The binder covers a surface of Tubby C 2, from Blautia, that consists mostly of loops, where methionine, valine, leucine and phenylalanine side chains lie among lysines and arginines. It is a 64-residue minibinder that meets this surface with its second helix. All structures and binding effects described here are computed, not measured.

Target: MKLLIKQRVFSWTDTYDVYDENGTPKYFVKGEFLSIGHKIHIYRHDTGEEVGMVREKLMTVMPRFELIVEGRTMGSIQKRFSLFKPKYEIDYNDWRVEGDFLEWDYDVRQECCPIMHIRKEPFHWGDTYVIDYACRDDELIGLLTVIAIDAANCSDGN

Starting binder: SPELVQAIINRAEATQRLIDYLRDVAQNGKPLDPDEFDRLMNAVMDAHNAVMDQIERDIEEAAQ

The two are predicted to dock like this:
Amino acid sequence: MKLLIKQRVFSWTDTYDVYDENGTPKYFVKGEFLSIGHKIHIYRHDTGEEVGMVREKLMTVMPRFELIVEGRTMGSIQKRFSLFKPKYEIDYNDWRVEGDFLEWDYDVRQECCPIMHIRKEPFHWGDTYVIDYACRDDELIGLLTVIAIDAANCSDGN
Amino acid sequence: SPELVQAIINRAEATQRLIDYLRDVAQNGKPLDPDEFDRLMNAVMDAHNAVMDQIERDIEEAAQ
């Protein structure tokens, strides 16, 4: 099963929708810019209910974000120091994240088992980001993971 | 807390290992090994994160 993120013309850290594989809006994502540190809220599109949050940890050497589901911290994403290319570590369920995070071509595995693959598909007016899951149960936490990695990439600038 | 003191000591020791490597590179004219540099930098980062995590735990315990 898949989730799709269509990048809008303006900054993606604003508000954007997440679609299922049928093109139906399933979640929407909204950044909070008035708090200490960045918070990114994830809501169900049909109910408006907040189901998740990605929260920036302060006082870190490299970007670190908590993955929060229904008020509980489930894990975190930690950008690792790397002289040449970005690397990330996830502290959730023995997940490992590897690939090209700048080109949106990476995957998540639990040991040798595939969890999800992230890719960018170009359009003439914008890119579509595809999250391809092996198991439906990982949908929300996997979405939070992708959002956290993108937030960490954007806070570094370049 | 004694755990916080130990975490701070661990951070200092990790920092010293990075400094020792950089001094060796500079004094002996050897090329910087990117993998060793990354490893040493990440050890300092992990030790720092452990200090910050312990501070948070100590604050939470003081609050109940």

Each variant is built on and compared with the baseline, the best design so far. Swaps are always in the binder, and the partners named for them belong to the target.

The first variant combines F to V at position 37, which rests against F81 and L83, with M to R at position 45, which touches M62, Q78 and R80. Predicted binding is weaker. No reliable pose emerges, but valine offers less nonpolar surface, and arginine may be repelled by R80.

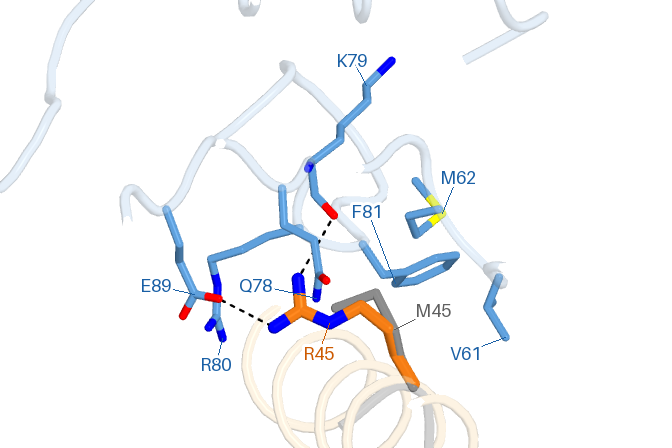
M to R at position 45 near M62, Q78, R80 and F81, with the old side chain gray, the new one orange and target residues blue. These views use one predicted model apiece and draw its polar contacts as dashes; some don't hold up in repeat predictions, and the text doesn't count them.

F to W at position 37 enlarges the ring beside F81 and L83. Predicted binding is essentially unchanged, so the baseline stays. Tryptophan keeps L83 but loses F81, while the binder's P34 picks up L83 and its M45 reaches F81, perhaps in compensation.

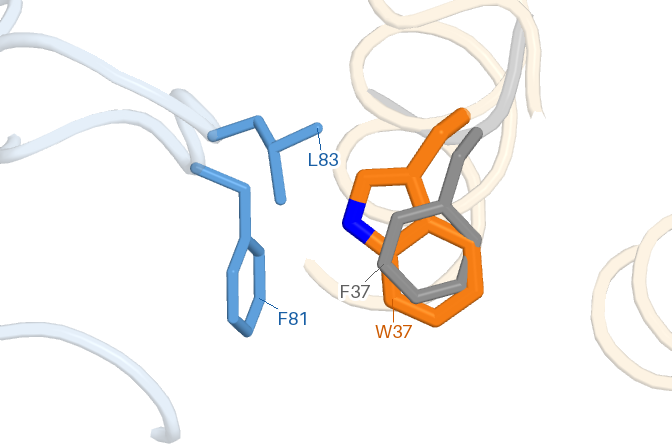
F to W at position 37, beside F81 and L83.

Next, F to L at position 37, again by F81 and L83, accompanies M to L at position 52, which lies against M59. The variant performs about level in silico and is not kept. Both positions remain hydrophobic and may tolerate leucine, though the pose is too uncertain to tell.

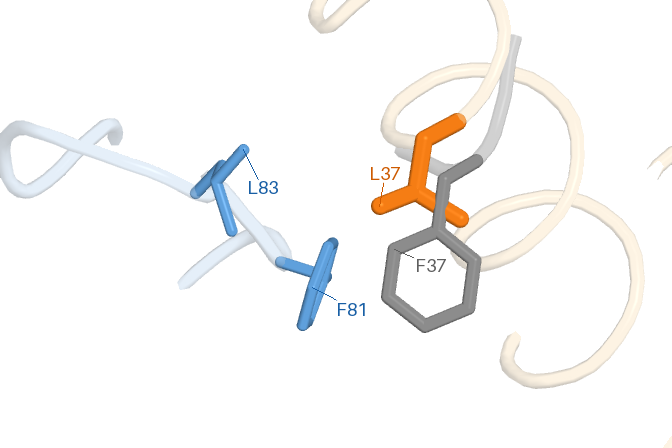
F to L at position 37, with F81 and L83.

P to Y at position 34 replaces a contact with F84, and D to Q at position 46 neutralizes the salt-bridge partner of R80. This pair underperforms in silico. Without a dependable pose, the lost charge and the added bulk are both plausible causes.

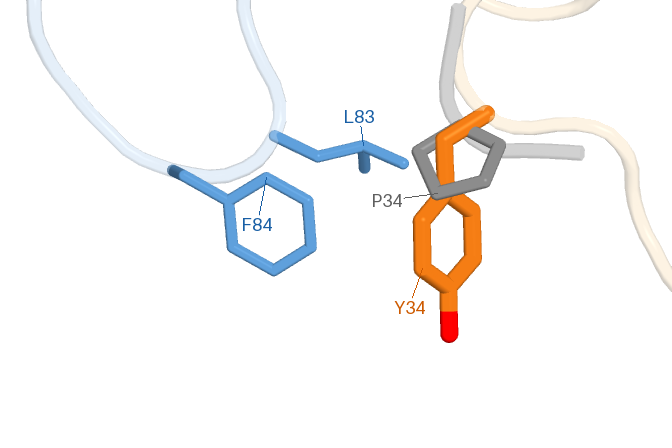
P to Y at position 34, near L83 and F84.

D to E at position 38 lengthens an acid that touches S82 and hydrogen-bonds to the L83 backbone. Predicted binding is much stronger, and this becomes the baseline. Glutamate retains those interactions, settles against F81 and L83, and forms a salt bridge with K87. The extra methylene probably brings the charge within reach of the lysine.

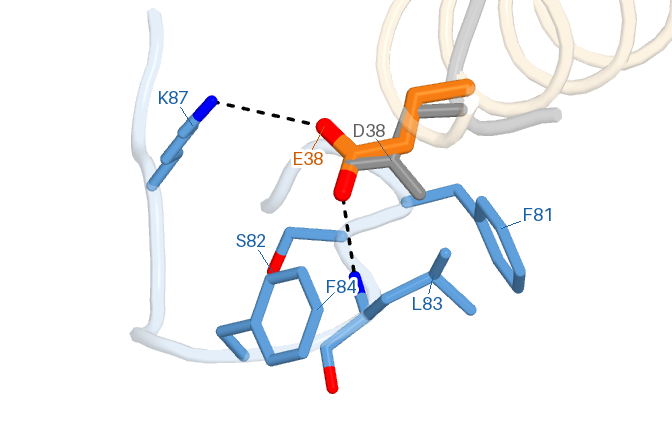
D to E at position 38, with F81, S82, L83, F84 and K87.

M to V at position 41, against F81, comes with M to I at position 45, against M62, Q78 and R80. The variant underperforms by a wide margin in silico. Its placement is unresolved, but shorter, beta-branched side chains may reach the target poorly and suit a helix less well.

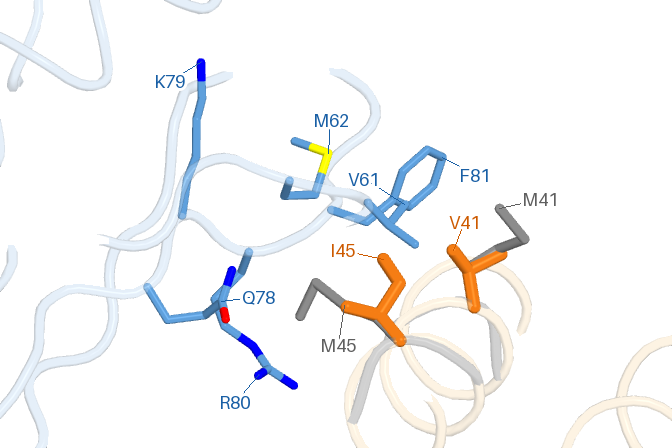
M to V at position 41 and M to I at position 45, overlaid on the earlier design's pose near M62, Q78, R80 and F81.

E to I at position 38 replaces the partner of K87 and the L83 backbone. It is paired with N to D at position 42, where asparagine touches R80 and F81 and hydrogen-bonds to the F81 backbone. Predicted binding is far weaker, with no trustworthy pose. Isoleucine cannot make the polar bonds of glutamate, and aspartate lacks the amide hydrogen-bond donor, so either could be responsible.

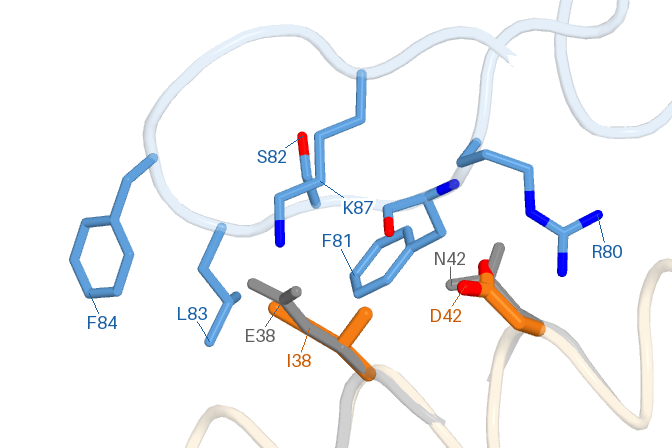
E to I at position 38 and N to D at position 42, overlaid on the earlier design's pose near R80, F81, L83 and K87.

N to S at position 42 shortens the side chain bonded to the F81 backbone, while D to E at position 53 lengthens the acid paired with R64. In silico, the variant underperforms heavily. The binder cannot be placed with confidence, but serine may fall short of that backbone.

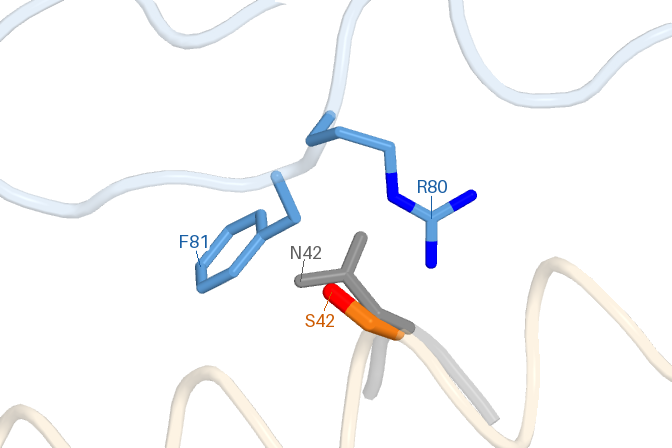
N to S at position 42, beside R80 and F81.

E to W at position 38 and N to W at position 42 put large rings where the binder bonds to K87 and the L83 and F81 backbones. Predicted binding is much weaker. No clear pose results, although crowding and lost polar bonds are reasonable guesses.

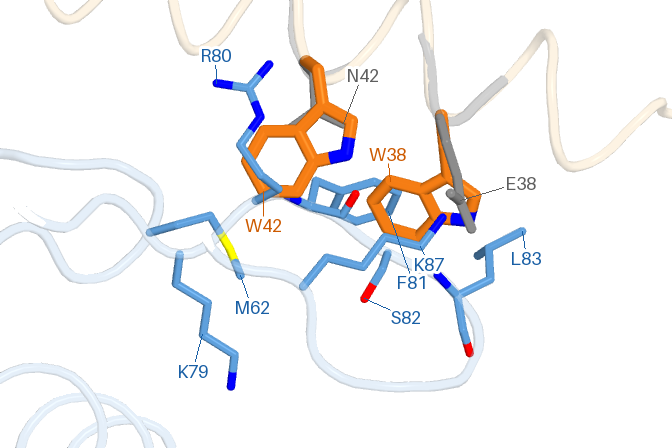
E to W at position 38 and N to W at position 42, overlaid on the earlier design's pose near R80, F81, S82, L83 and K87.

E to W at position 38 returns with N to D at position 42, altering the same links to K87 and the loop backbone. This variant also underperforms sharply in silico and has no settled pose. An acid near R80 evidently does not offset what the two swaps remove.

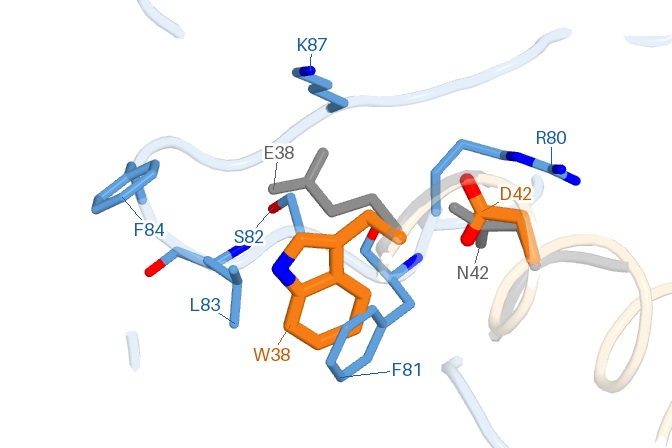
E to W at position 38 and N to D at position 42, overlaid on the earlier design's pose near R80, F81, L83 and K87.

P to V at position 34, beside F84, joins E to Y at position 38, the partner of K87 and the L83 backbone. Predicted binding is weaker. Valine touches L83 instead of F84, and tyrosine lies along F81, S82 and L83 without the hydrogen bond or salt bridge. The binder's F37 also loses its contacts, and its D46 approaches the like-charged E89. Nonpolar contact seems a poor substitute for glutamate's bonds, though either swap may contribute.

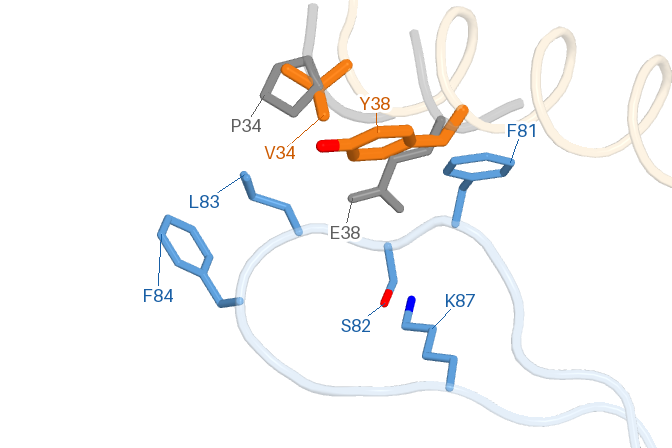
E to Y at position 38 and P to V at position 34, with F81, S82, L83, F84 and K87.

N to D at position 49 changes a hydrogen-bond partner of Q78, and E to T at position 56 removes an acid paired with K57. The variant outperforms in silico and takes over as baseline. Aspartate touches T60 and hydrogen-bonds to the V61 backbone, while threonine makes no lasting contact. Elsewhere on the binder, D53 now pairs with K57, M45 shifts from Q78 and R80 toward V61 and F81, and E38 keeps its L83 backbone bond but no longer nestles against that residue. The new backbone bond and the rearranged contacts may both help.

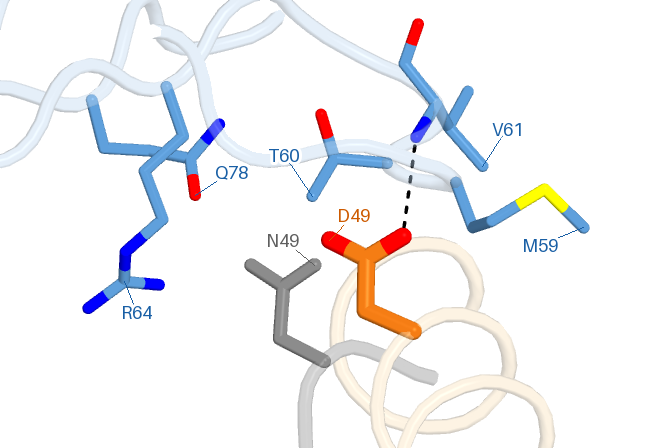
N to D at position 49, with T60, V61, R64 and Q78.

M to F at position 45, now among V61, M62 and F81, is tried with D to N at position 49, the partner of T60 and the V61 backbone. Predicted binding is weaker. Phenylalanine keeps methionine's neighbors, but asparagine turns back to Q78. The binder's H48 bonds to the M59 backbone, and its D53 bridges to R64. Position 49, where the partners change, is the likelier cause.

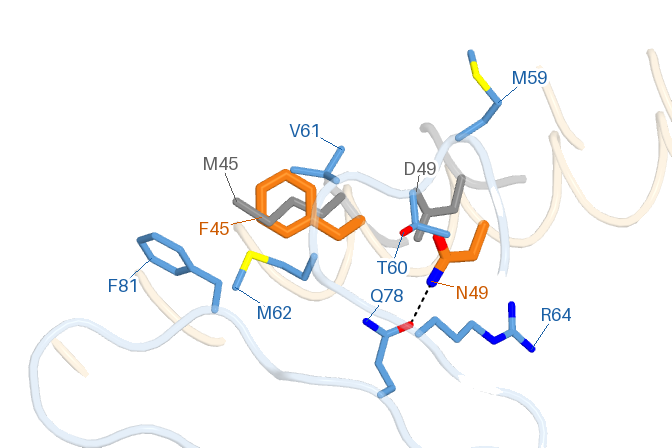
M to F at position 45 and D to N at position 49, with T60, V61, M62, Q78 and F81.

A to P at position 7, in the first helix and without steady target contact, is combined with M to F at position 45, among V61, M62 and F81. This variant outperforms in silico and is the new baseline. Neither position changes partners, so the contacts do not explain the gain. The ring may fill its hydrophobic patch better, but an indirect effect of proline cannot be excluded.

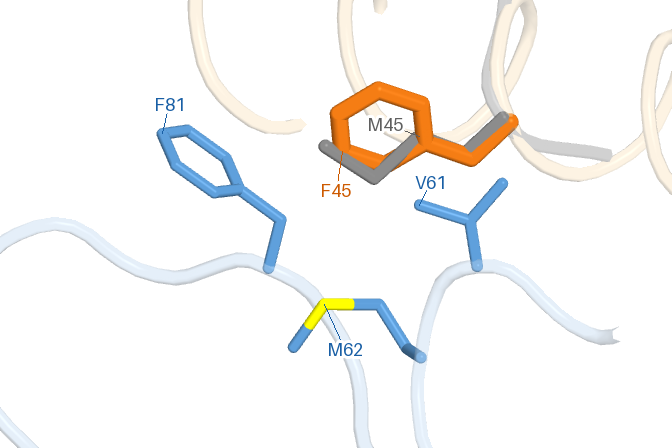
M to F at position 45, with V61, M62 and F81.

D to N at position 49 is then made alone, neutralizing the side chain that meets T60 and the V61 backbone. Predicted binding is weaker. Asparagine keeps those interactions, while the binder's D53 trades K57 for R64. The charge itself appears useful, plausibly because this surface is basic.

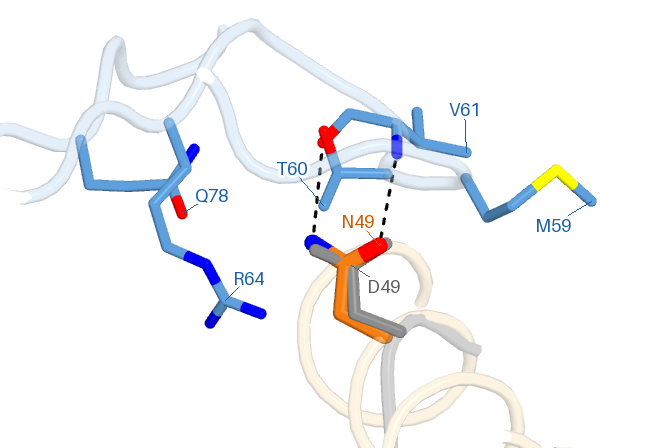
D to N at position 49, with T60, V61, R64 and Q78.

E to Q at position 38 neutralizes the residue that touches F81 and S82 and bonds to K87 and the L83 backbone. It underperforms in silico. Glutamine retains the backbone bond and adds contact with L83, but the salt bridge is gone. Since the two side chains are alike in shape, charge is the probable difference.

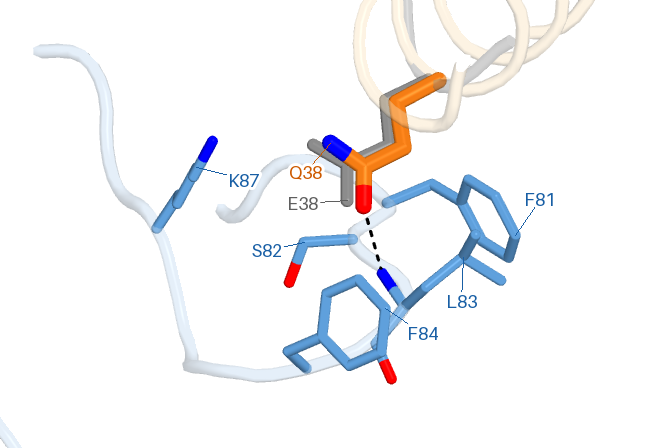
E to Q at position 38, with F81, S82, L83 and K87.

The best design carries P7, E38, F45, D49 and T56. Its modelled interface is confident, and its predicted binding is much stronger than at the start.

Final binder: SPELVQPIINRAEATQRLIDYLRDVAQNGKPLDPDEFERLMNAVFDAHDAVMDQITRDIEEAAQ

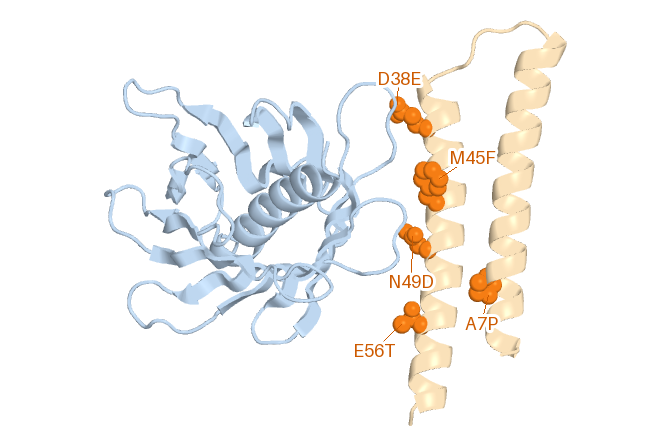
The final complex, with the target pale blue, the binder pale orange and side chains that differ from the start as orange spheres.

For this target, the predictions favor a helix that combines acids, backbone hydrogen bonds and hydrophobic contact. The clearest preferences, each isolated by single swaps, are glutamate at binder position 38, long enough to reach both K87 and the L83 backbone, and aspartate at 49, against the V61 backbone. The binder's D35, D46 and D53 add salt bridges with K87, R80 and K57 respectively. Asparagine at 42 is worth keeping for the F81 backbone, although it is only ever replaced alongside another swap.

The nonpolar contacts come from the binder's F37, M41 and F45 around F81, with P34 against F84, H48 against V61 and M52 against M59. Position 37 accepts tryptophan and possibly leucine, while 45 appears to suit methionine or phenylalanine. The predictions argue against neutralizing 38 or 49 and, on the less certain evidence of paired swaps, against bulky rings at 38 or 42, beta-branched residues at 41 or 45, and arginine at 45.